A minibinder against a DNA-deoxyinosine glycosylase

The target, DNA-deoxyinosine glycosylase from Pseudomonadota: MNSPAFLPDHAADARKRCFDPVVDANTRLLILGSLPGEKSLAHSQYYAHPQNKFWMLLGEVLGVELKSLPYVERLATLLAHGVGLWDVVAQAQRTGSLDSNIRARDDNDLVALAASLPQLQTIAFNGGTAAKLGIKVLGEHAQRYRIVSLPSSSPAYTLAYAQKLQAWLSLRGQQELAAR

The starting binder, 67 residues long: DRRLRRARREARRFAEREARRRGASEPPELVYRKRNLAIYALPDETIYLFEFRDGRYVDRERFNLGD

The binder presents a four-stranded sheet to a site made of helices and loops. The target offers nonpolar side chains at L35, V89, L133 and V137, positive charge at K132 and K136, and hydrogen-bonding groups at G128 and T129, near the binder's C-terminus. All structures and binding effects described here come from computation, not experiment. Each variant is built on and compared with the template, the best design up to that point, and mutations always refer to the binder.

1. V31Y/Y40N replaces a first-strand valine resting against target V89 and a second-strand tyrosine with no lasting target contact. Predicted affinity decreases. The variant cannot be placed reliably on the target, so crowding at position 31 cannot be distinguished from a disturbed sheet at position 40.

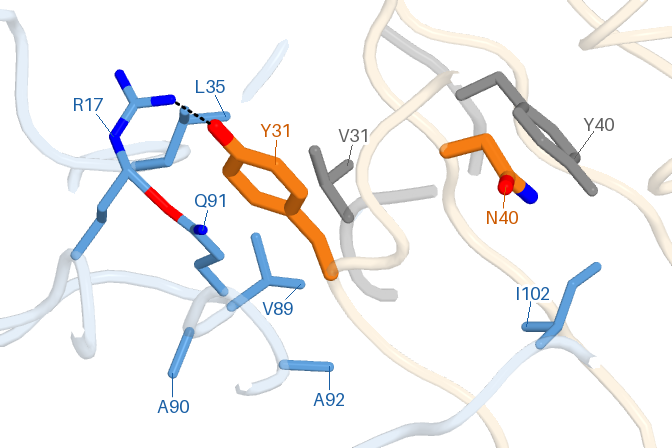
The V31Y/Y40N variant, with old side chains in gray, new ones in orange and target residues, including L35, V89 and I102, in blue. These views use one predicted model apiece and draw its polar contacts as dashes; some don't hold up in repeat predictions, and the text doesn't count them.

2. Y40K/E51P changes the same tyrosine and a third-strand glutamate that forms a salt bridge with target K136. The pair is predicted to weaken binding greatly, and no dependable bound arrangement emerges. Proline removes both the charge and a backbone NH, which may disrupt the strand, although Y40K could contribute.

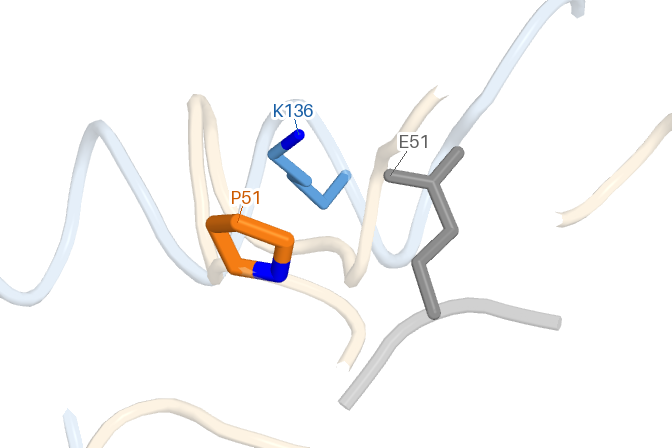
E51P beside target K136, with the variant laid onto the template's pose.

3. R2A/D67L alters a first-helix arginine outside the interface and the terminal aspartate, whose backbone hydrogen-bonds to that of target G128. The modelled interface improves, and this variant becomes the template. Binder L67 keeps the bond and lies against target Y157, while the backbone of binder G66 gains a hydrogen bond to target S152. Leucine plausibly suits the aromatic neighbour better, but its effect is not separated from that of R2A.

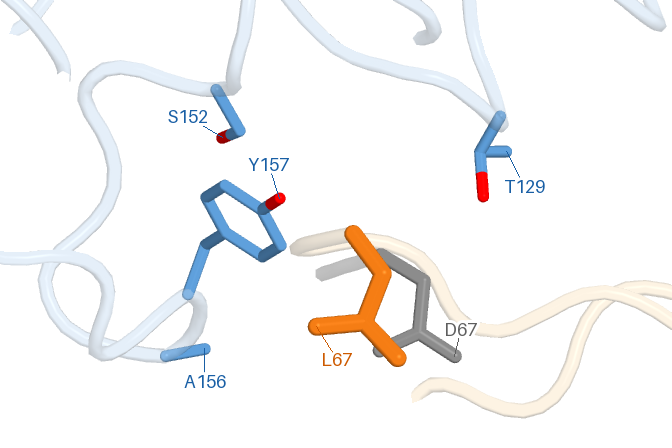
D67L with target T129, S152, A156 and Y157.

4. R5L/A41Q replaces a helix arginine with no target partner and a second-strand alanine that grazes target L35. Predicted affinity is essentially unchanged, and the template stays. Glutamine also only brushes L35, so its longer, polar side chain appears to add little.

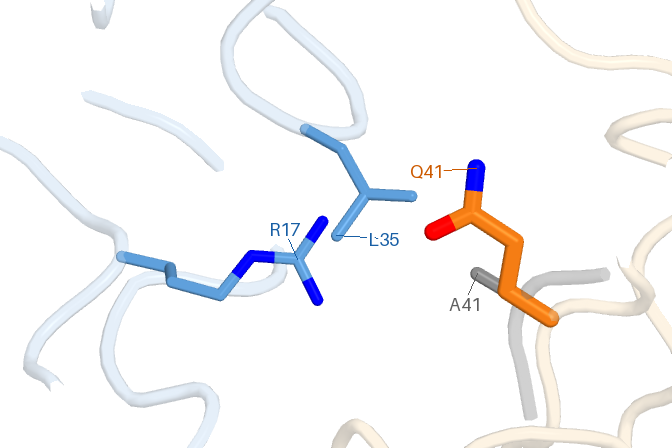
A41Q with target R17 and L35.

5. V31F enlarges the valine that now touches target L35 and V89. The mutation is predicted to weaken binding. Phenylalanine retains both contacts and reaches target A92, so lost contacts are not the explanation. The ring may be too bulky, a reading consistent with the variant containing V31Y.

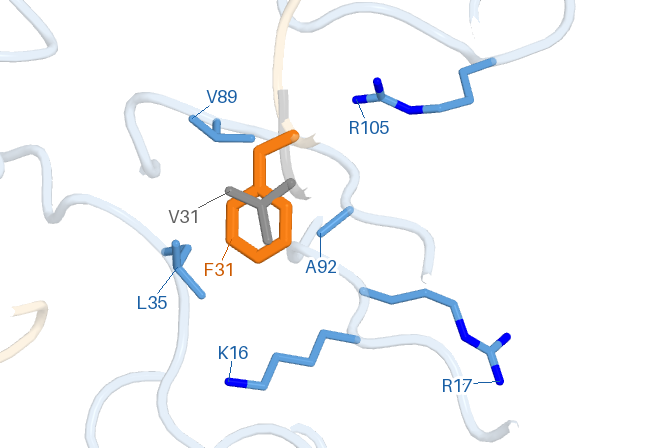
V31F among target residues including L35, V89 and A92.

6. E16Y replaces a helix glutamate in marginal contact with target F6. The modelled interface is no better or worse, and the mutation is not kept. Tyrosine does settle against F6, but this aromatic contact outside the main site seems to count for little.

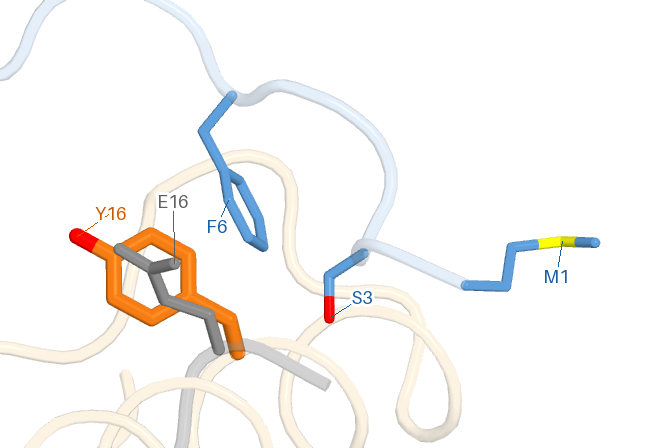
E16Y near target M1, S3 and F6.

7. S25G removes the side chain of a loop serine with no regular target contact. Predicted affinity holds level, and serine stays. Glycine is equally uninvolved, which probably explains the indifference.

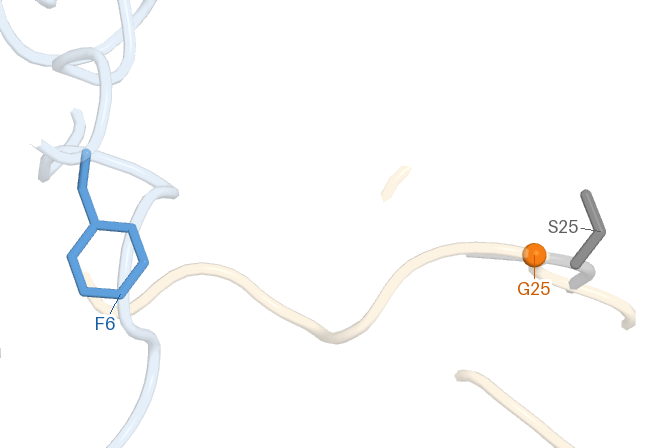
S25G near target F6.

8. R5M returns to the uninvolved helix arginine. Predicted binding changes little, leaving the template in place. The binder shifts and its K34 meets target N108, but methionine, like leucine before it, finds no steady partner.

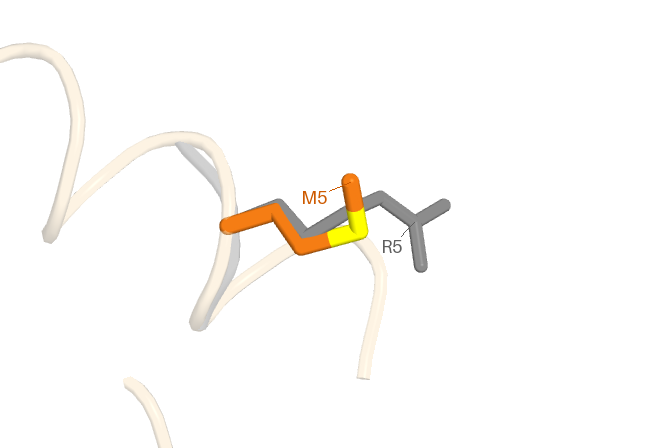
R5M, with the old binder laid onto the new pose and no target residue close enough to draw.

9. Y32N/L67Y changes a first-strand tyrosine lying against target V89 and V137, and the terminal leucine that meets target G128 and Y157. The modelled interface deteriorates sharply. With no reliable placement, the new contacts are unknown. Loss of nonpolar surface at position 32, extra bulk at position 67, or both could be responsible.

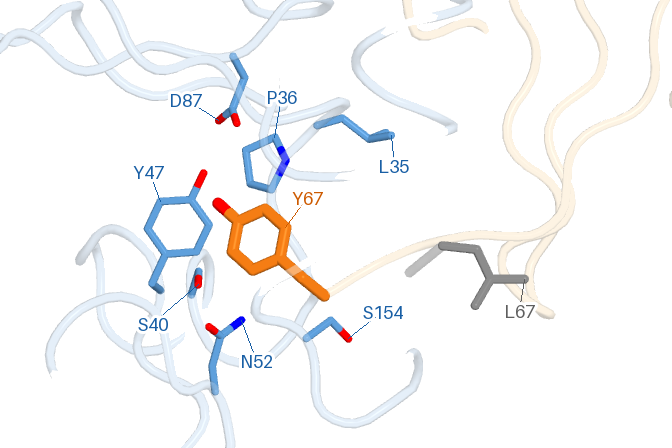
L67Y, with the variant laid onto the template's pose, and target residues including L35, P36 and S154.

10. N64E replaces a fourth-strand asparagine whose backbone hydrogen-bonds to target T129. Predicted affinity increases, and the mutation joins the template. Glutamate makes the same backbone bond, so the contacts do not explain the gain. Added negative charge may suit a target helix bearing K132 and K136.

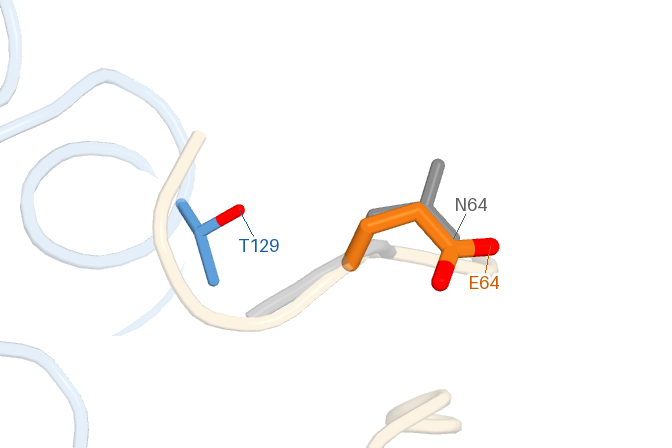
N64E beside target T129.

11. I39F/E45D alters a second-strand isoleucine that skims target V89, L133 and V137, and a third-strand glutamate near the like charge of target E38. Together they are predicted to weaken binding. Phenylalanine engages those nonpolar residues more fully, and aspartate has no persistent contact. Both changes look helpful, so the contacts leave the loss unexplained; strain from the larger ring is one possibility.

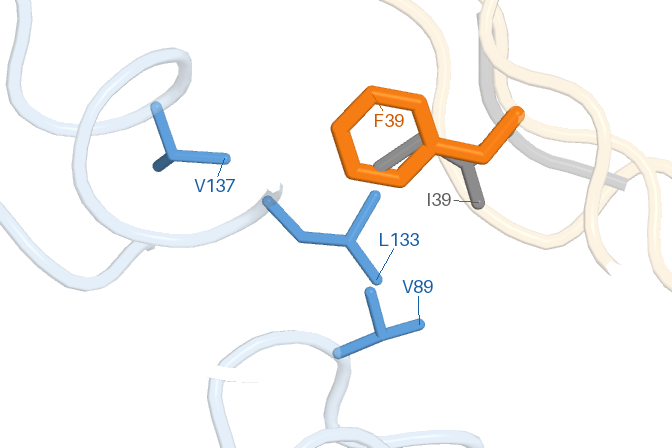
I39F with target V89, L133 and V137.

12. E51D shortens the glutamate paired with target K136. Predicted affinity decreases. The salt bridge survives, which suggests that charge alone is insufficient and that glutamate's extra methylene allows better geometry.

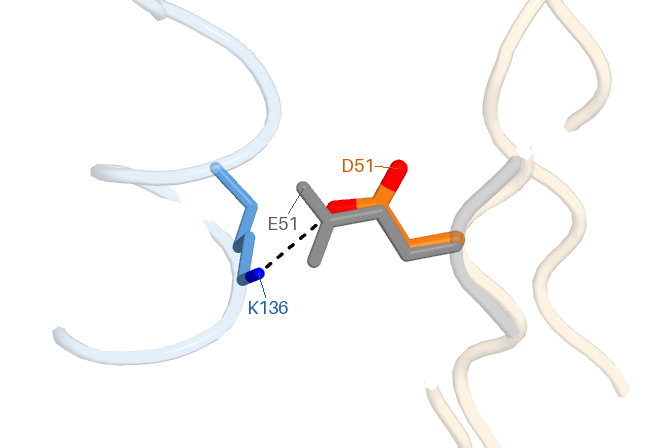
E51D beside target K136.

13. V31I/L67H replaces the valine, here touching target R17 and V89, and the leucine that bonds to target G128 and covers target A156 and Y157. A large decrease in predicted affinity follows. Isoleucine contacts target L35 and V89, while binder I47 loses its contact with L35. Histidine keeps Y157 but loses A156 and the backbone bond. A loosened terminus and disturbed packing around L35 may both contribute.

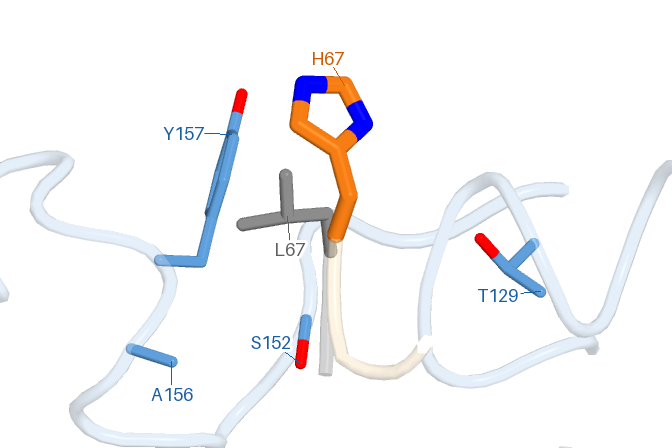
L67H with target T129, S152, A156 and Y157.

14. A41L enlarges the alanine that lightly touches target R17 and L35. It is predicted to strengthen binding and is carried forward. Leucine makes firm contact with L35. Since the variant with glutamine here brought no gain, nonpolar character probably matters as well as reach.

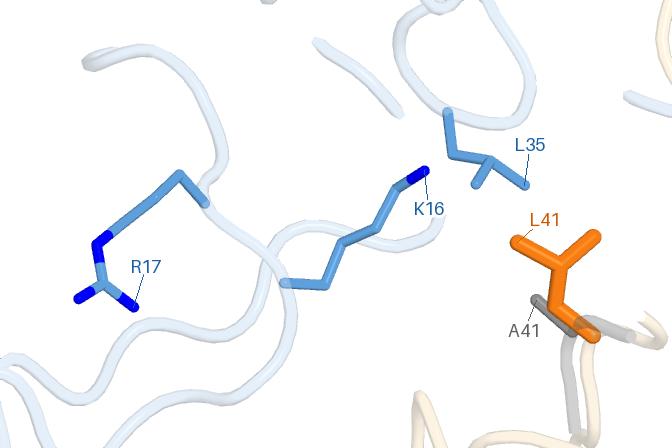
A41L with target K16, R17 and L35.

15. Y57Q replaces a fourth-strand tyrosine with no sustained target contact. The modelled interface improves, giving a new template. Glutamine does not engage the target either, but binder D59 gains a salt bridge to target K136, while binder Y32 loses a hydrogen bond to target N108. The benefit is presumably indirect, perhaps through an adjustment of the strand.

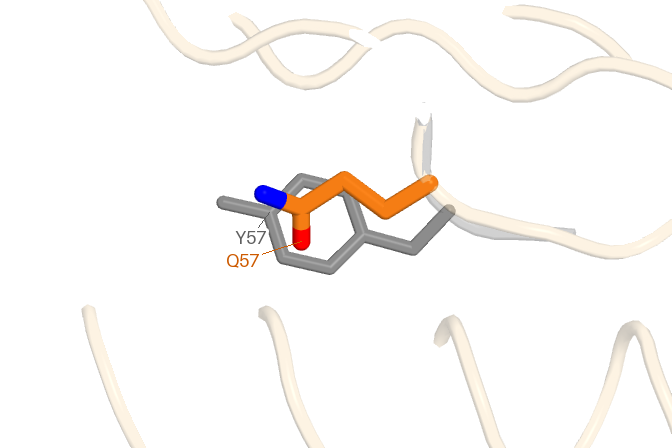
Y57Q, with no target residue close enough to draw.

16. Y32W/K34Y changes two first-strand residues, the tyrosine against target V89 and V137 and a lysine against target D107. Predicted affinity decreases steeply. The binder shifts, tryptophan adds target N108, and the new tyrosine touches target D106, D107 and N108. The larger rings may gain these contacts at the expense of overall fit, and losing a positive charge beside aspartates could also be costly.

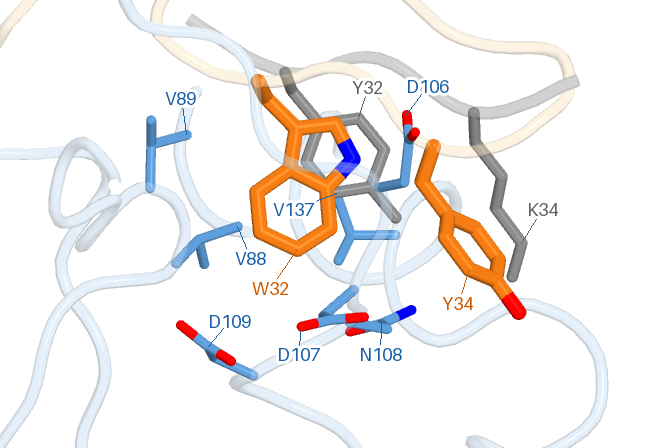
Y32W/K34Y among target residues including V89, D106, D107, N108 and V137.

17. F63T replaces a fourth-strand phenylalanine spanning target T129, K132 and L133. The modelled interface deteriorates. Threonine hydrogen-bonds to T129 and still touches K132, but both it and binder I47 lose contact with L133. Binder R33 gains contact with target I102, and binder E61 a salt bridge to target K132. These additions apparently fail to repay the lost nonpolar packing.

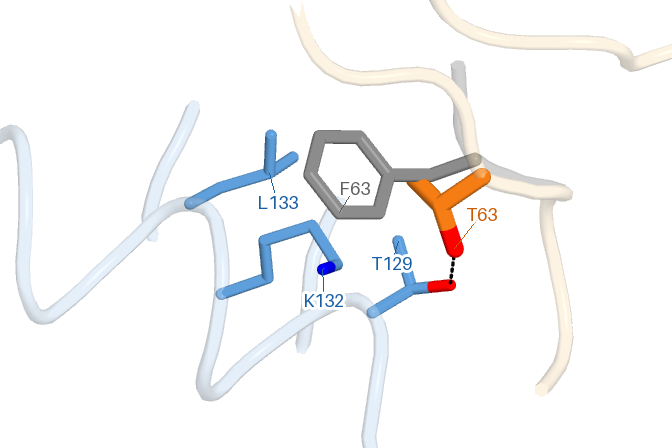
F63T with target T129, K132 and L133.

18. E26R reverses the charge of a loop glutamate with no stable target partner. Predicted affinity stays about the same, and the mutation is not adopted. Arginine meets target D9 but lies near the positive target R15. Binder A19 gains contact with target F6, binder S25 a backbone hydrogen bond to target L7, and binder E29 a salt bridge to target R17. Repulsion may offset these gains, or such peripheral contacts may be worth little.

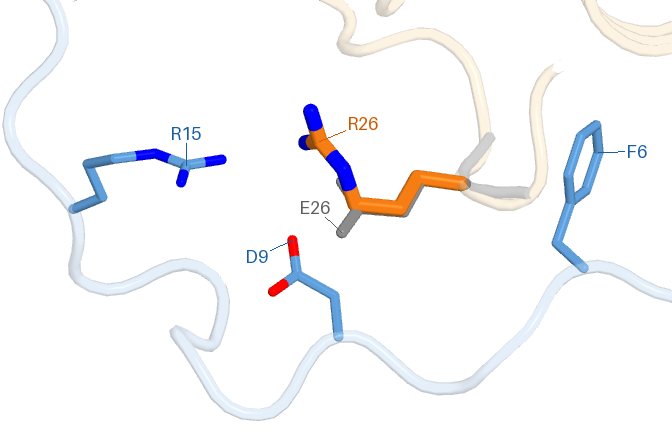
E26R with target F6, D9 and R15, the old binder laid onto the new pose.

The best design is variant 15, which carries R2A/A41L/Y57Q/N64E/D67L. Its interface is modelled with confidence, and its predicted binding is far better than that of the starting binder.

Its sequence: DARLRRARREARRFAEREARRRGASEPPELVYRKRNLAIYLLPDETIYLFEFRDGRQVDRERFELGL

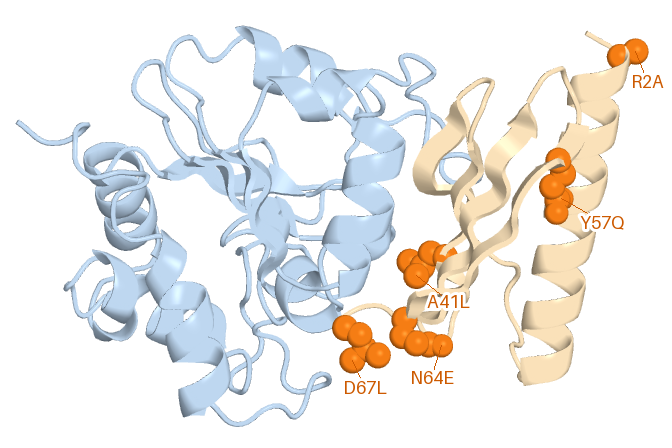
The final complex, with the target in pale blue, the binder in pale orange and side chains that differ from the start as orange spheres.

The predictions favor a sheet with closely fitted nonpolar side chains. Binder V31 and Y32 cover target V89, binder L41, I47 and L65 meet target L35, and binder L37, L49 and F63 lie along the target helix bearing L133 and V137. Single mutations support a small valine at position 31, leucine at 41 and a large hydrophobic ring at 63. At the terminus, the favored arrangement combines backbone hydrogen bonds to target G128, T129 and S152 with a leucine against target A156 and Y157, although position 67 is only ever changed alongside another.

The predictions also favor acidic residues around target K136, supplied by binder E51, D59 and E61, with glutamate preferred to aspartate at 51 and to asparagine at 64. They disfavor an aromatic ring at 31 and a small polar residue at 63. Paired mutations argue, less directly, against proline in the third strand, a ring at 39 and replacement of binder Y32 or K34. Extra contacts with the target's N-terminal segment around F6 bring no predicted gain.